Changing an antibody Fv against a Microvirga HMA domain

The target is an HMA domain-containing protein from Microvirga, possibly just one domain of it: MHLFHVPGLTCGGCLGFVTRALHGIDPAAHIEADLPARTIRVISARFESALLRALRDAGYAAAPVLQPWG

The starting Fv, with VH and VL each numbered sequentially: VH: EVKLEESGGGLVQPGGSMKLSCVASRFDFSKMGMNWVRQSPEKGLEWVAQIRSKARNYATHYAESVKGRFTISRDDSKSSVYLQMNNLRAEDTGIYYCTGGDFANWGQGTLVTVSA VL: DIVMTQAAPSVPVTPGESVSISCRSSKSVVRSDEIIVLYWFLQRPGQSPQLLIYRAEYRYSGVPDRFSGSGSGTAFTLRISRVEAEDVGVYYCMQSVQRPYTFGAGTKLELK

Every structure described here is computed rather than measured, so all that is said about binding is a prediction.

What happens with VH Asp102→Gly in CDR-H3 and VL Asp33→Pro in CDR-L1? The pair is predicted to impair binding. Asp102 only brushes the target's Leu66, Gln67 and Trp69, whereas glycine makes a backbone hydrogen bond to Gln67. Proline keeps the aspartate's contact with target Phe47. VH Ser53 and VL Glu34 gain bonds to the target's backbone, but VH Met32 leaves target Pro68 and Trp69, and VH Gly33 loses its bond to Trp69. Those losses may outweigh the gains, and the starting design remains the running best.

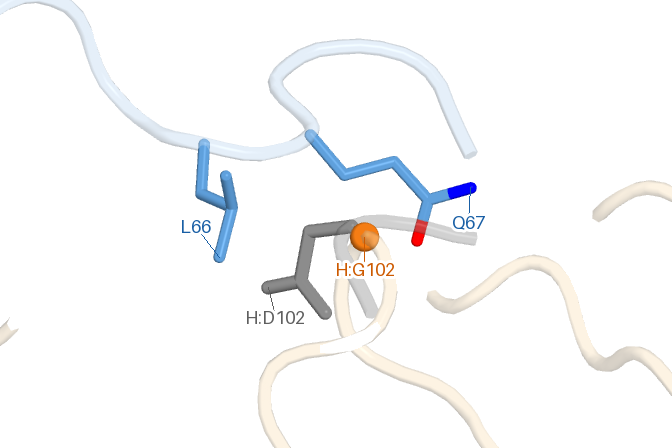
VH Asp102→Gly near target Leu66 and Gln67, with the old binder laid onto the new pose, the old side chain gray, the new one orange and target residues blue. These views use one predicted model apiece and draw its polar contacts as dashes; the description keeps to bonds found in a majority of the models.

How does VH Arg56→Trp in CDR-H2 fare? It is predicted to bind worse. The large ring rests on the target's last residue, Gly70, which arginine only grazes, and VL Ile35 gains contact with target Glu48. However, VH Gly33, Gln50 and Arg52 all lose their hold on target Trp69, apparently a poor trade.

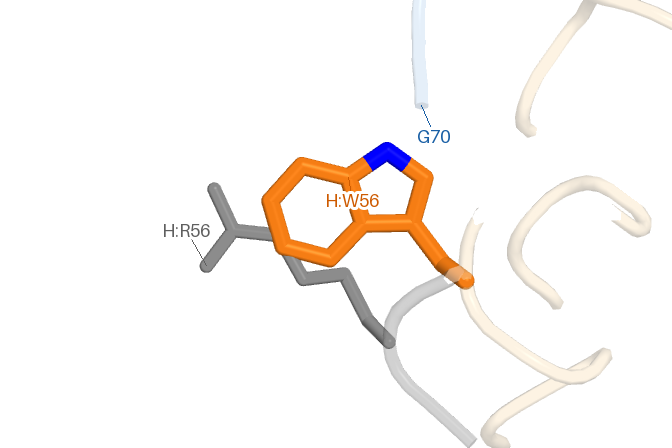
VH Arg56→Trp beside target Gly70.

What does VL Tyr58→Arg do in CDR-L2? This variant is far less likely to bind, by the model. The tyrosine lies against target Ala63 and Pro64, and with arginine the complex cannot be placed reliably. A flexible, charged side chain is probably a poor substitute for a flat ring on this nonpolar patch.

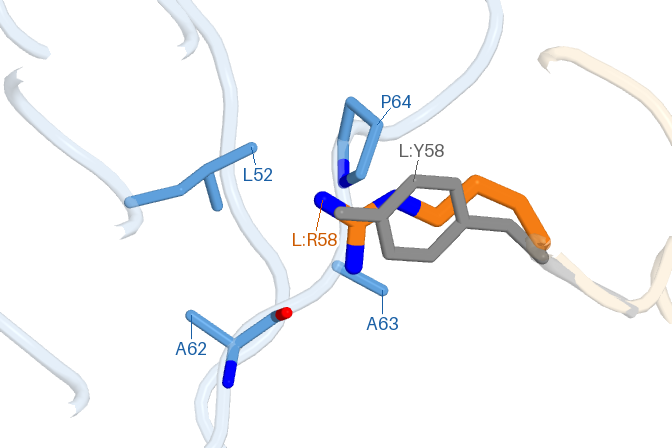
VL Tyr58→Arg, laid onto the earlier design's pose, with target Leu52, Ala62, Ala63 and Pro64.

What about VH Arg56→Val with VL Tyr101→Trp in CDR-L3? Together they are expected to hurt. Valine, like arginine, just skims target Gly70, while the new tryptophan lacks the tyrosine's light touch on target Trp69. VL Ile35 again meets target Glu48, but VH Met32, Gln50 and Arg52 come away from Trp69. Both replacements of Arg56 coincide with a looser grip there, though here either change could be responsible.

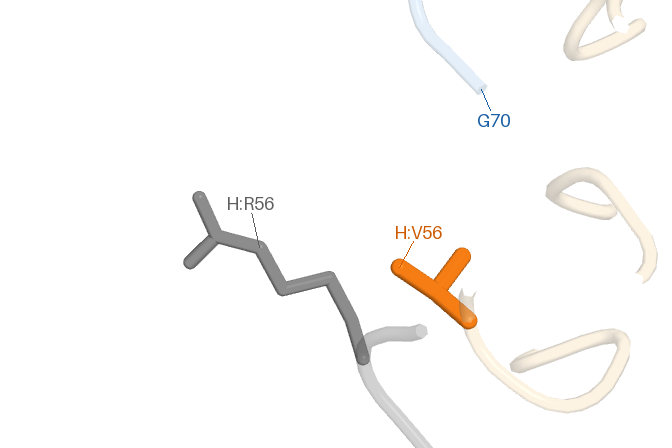
VH Arg56→Val next to target Gly70.

Does VL Tyr54→Phe, in the framework, make a difference? It is predicted to improve binding, and becomes the running best. Phenylalanine gives up the tyrosine's hydrogen bond to the backbone of target Pro64 but still sits against Pro64 and Leu66. The ring seems to be what counts between these nonpolar residues, and the hydroxyl's bond may not repay the cost of shedding water.

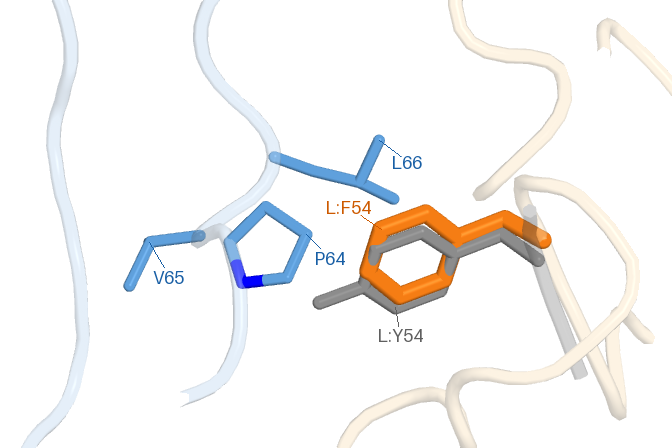
VL Tyr54→Phe with target Pro64, Val65 and Leu66.

Where do VL Tyr58→Phe and VL Val97→Leu in CDR-L3 lead? The variant is predicted to bind better, and both changes join the running best. Phe58 keeps the contacts with target Ala63 and Pro64 and adds Leu52, on a target helix. Position 97 has no lasting contact either way. A more hydrophobic ring at 58 is a plausible explanation, consistent with the arginine result, but this step does not separate the two changes.

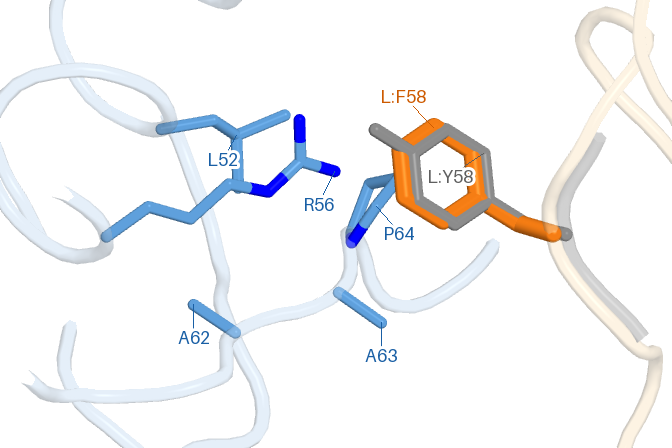
VL Tyr58→Phe among target Leu52, Arg56, Ala62, Ala63 and Pro64.

What comes of VL Arg55→Lys in CDR-L2? Predicted binding is about the same, so the running best keeps arginine. Lysine preserves the salt bridge to target Glu48 and loses the contact with Pro64, suggesting that the positive charge matters more than the shape carrying it.

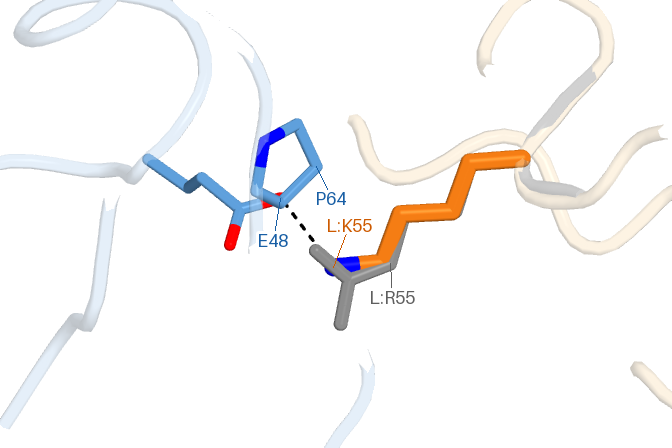
VL Arg55→Lys with target Glu48 and Pro64.

And VH Asp28→Glu in CDR-H1 with VL Val37→Met in CDR-L1? They are expected to make little difference and are not kept. The longer glutamate just reaches target Pro68, where aspartate has no regular contact. Neither residue at VL 37 engages the target consistently.

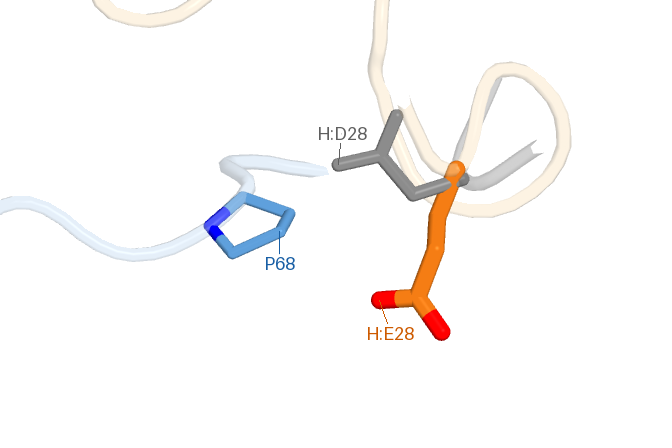
VH Asp28→Glu near target Pro68.

What is the effect of VH Gln50→Asp in CDR-H2? By the model, the variant is less likely to bind. Glutamine lies against target Trp69, which the shorter aspartate hardly reaches. Lost contact and a negative charge beside a largely nonpolar ring could both contribute.

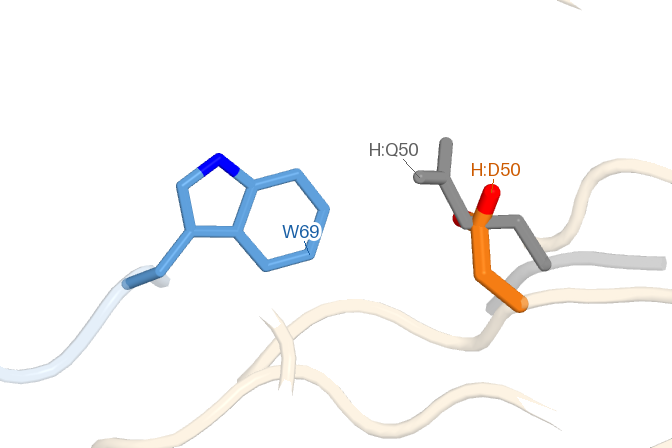
VH Gln50→Asp beside target Trp69.

How do VH Ser53→Lys in CDR-H2 and VL Tyr60→Trp in CDR-L2 turn out? They are predicted to impair binding greatly. Lysine retains the serine's contact and backbone hydrogen bond with target Gly70, and tryptophan, like tyrosine, rests on target Leu66. Both side chains are larger, but the contacts do not explain the drop.

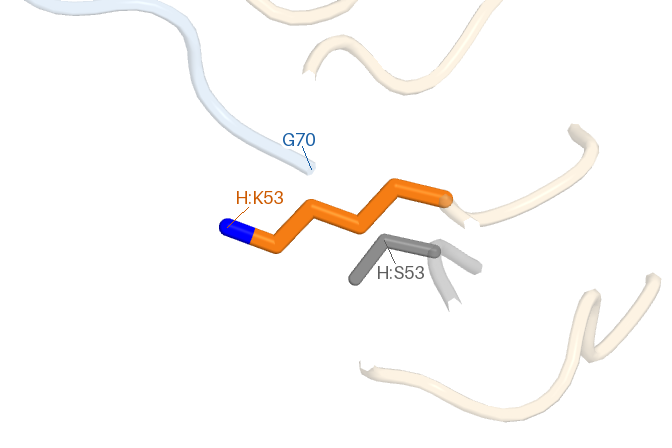
VH Ser53→Lys at target Gly70.

What follows from VH Gly33→Thr in CDR-H1 and VL Glu34→Asn in CDR-L1? The model finds this variant much less likely to bind, and gives it no dependable placement. In the running best, Gly33 bonds backbone to backbone with target Trp69, while Glu34 lies against target Phe47 and hydrogen-bonds to Ser49. A branched threonine might crowd Trp69, or the shorter, neutral asparagine might miss Ser49.

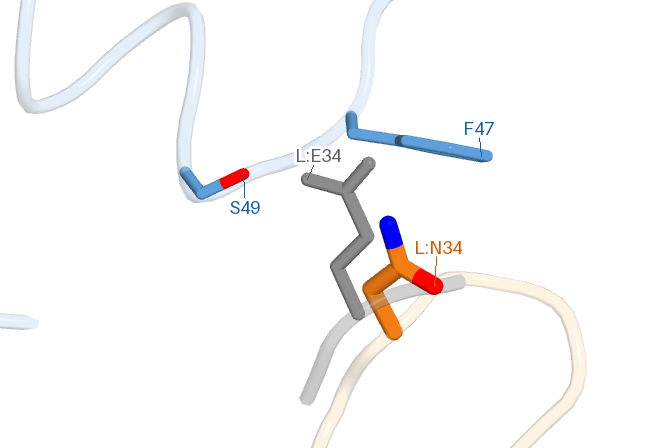
VL Glu34→Asn with target Phe47 and Ser49.

What if VH Met32→Ala in CDR-H1 is combined with VL Phe54→Met? The result is predicted to bind far worse. Met32 covers target Pro68 and Trp69, whereas alanine only brushes these and Gly70. The methionine at VL 54 still meets target Pro64 and Leu66, and VH Asp102 settles against Leu66. Lost cover over Trp69 is a likely cost, though trading a rigid ring for a flexible chain may also matter.

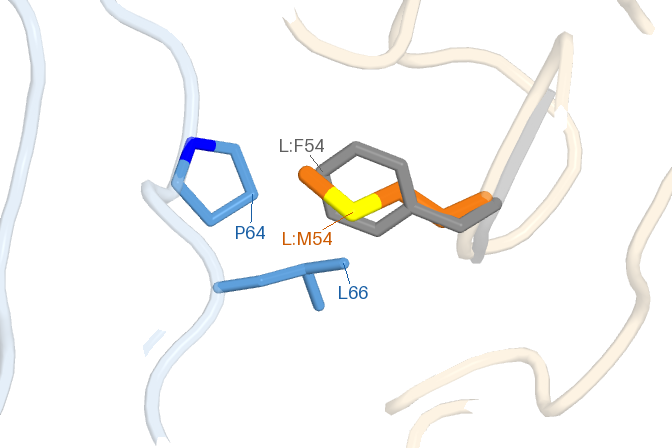
VL Phe54→Met with target Pro64 and Leu66.

How does the model judge VH Gly101→Ser in CDR-H3 with VL Ile35→Leu in CDR-L1? The combination is expected to hurt. Each turns a faint contact into a fuller one, serine with target Trp69 and leucine with target Glu48. Yet VH Met32, Gln50 and Arg52 all lose Trp69, so the added side chain at 101 may be nudging that ring out of place.

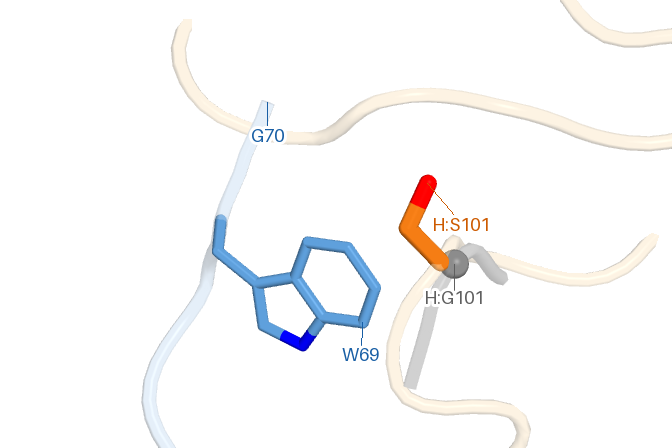
VH Gly101→Ser near target Trp69 and Gly70.

What do VH Asp102→Asn and VL Arg55→Lys do together? They are predicted to improve binding, and both enter the running best. Where aspartate only grazes the target, asparagine rests on Leu66 and hydrogen-bonds to the backbone of Gln67. Lys55 again keeps the salt bridge to target Glu48 without touching Pro64. Since lysine alone made little difference, asparagine probably supplies the gain: its amide can donate a hydrogen bond and puts no charge beside the leucine. The earlier glycine variant also bonded to Gln67, but lacked the Leu66 contact and carried a different second change.

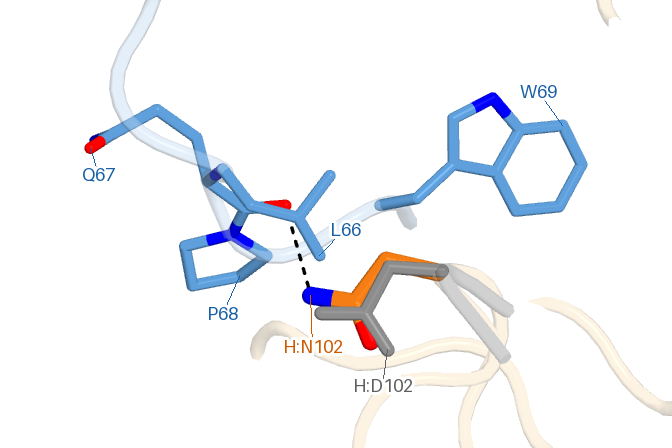
VH Asp102→Asn with target Leu66, Gln67, Pro68 and Trp69.

What happens with VL Glu34→Trp and VL Tyr101→Ile? This variant is predicted to bind much worse. Tryptophan stays against target Phe47 but loses the glutamate's hydrogen bond to Ser49, and isoleucine drops the tyrosine's slight contact with target Trp69. Either loss could matter, as neither position is ever changed alone.

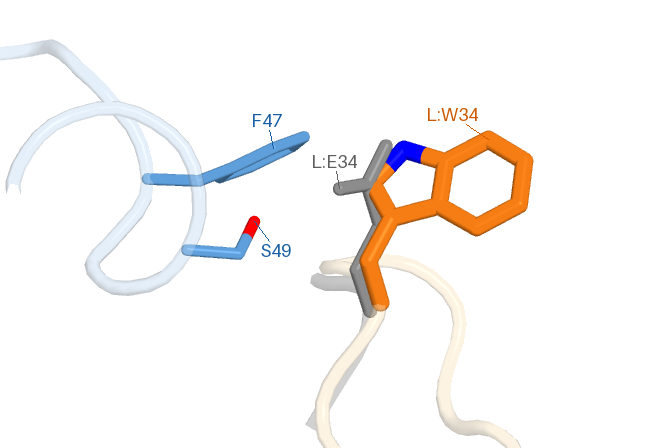
VL Glu34→Trp with target Phe47 and Ser49.

Which design comes out best overall? It carries VH Asp102→Asn and VL Tyr54→Phe, Arg55→Lys, Tyr58→Phe and Val97→Leu. It is predicted to bind far better than the start, with a confidently modelled interface.

Its sequence is: VH: EVKLEESGGGLVQPGGSMKLSCVASRFDFSKMGMNWVRQSPEKGLEWVAQIRSKARNYATHYAESVKGRFTISRDDSKSSVYLQMNNLRAEDTGIYYCTGGNFANWGQGTLVTVSA VL: DIVMTQAAPSVPVTPGESVSISCRSSKSVVRSDEIIVLYWFLQRPGQSPQLLIFKAEFRYSGVPDRFSGSGSGTAFTLRISRVEAEDVGVYYCMQSLQRPYTFGAGTKLELK

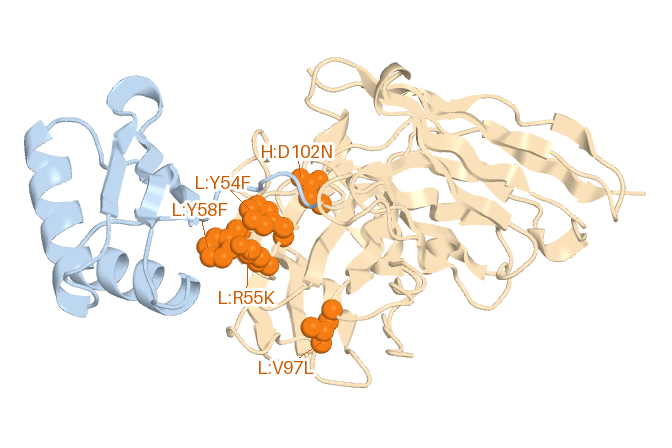
The whole final complex, with the target pale blue, the binder pale orange and side chains that differ from the start as orange spheres.

What does this target want from a binder? The predictions favor a snug VH cradle around the target's Pro68, Trp69 and Gly70. That means a long nonpolar Met32, a neutral Gln50 that reaches the tryptophan, Arg52 alongside, and small Gly33 and Ser53 making backbone bonds. A neutral amide at VH 102 suits target Leu66 and the Gln67 backbone.

On VL, they favor phenylalanine at 54 and 58 and the existing Tyr60, over the nonpolar surface of target Leu52, Ala63, Pro64 and Leu66. Position 55 works with either arginine or lysine opposite target Glu48. Asp33 and Glu34 lie against target Phe47, with the glutamate also bonding to Ser49.

The predictions argue against arginine at VL 58, aspartate at VH 50 and tryptophan at VH 56. Paired changes also suggest caution about shrinking VH Met32, enlarging VH Gly33, Ser53, Gly101 or VL Tyr60, and replacing VL Glu34 or Tyr101. Above all, every variant that gains a contact while loosening the hold on target Trp69 is predicted to bind worse.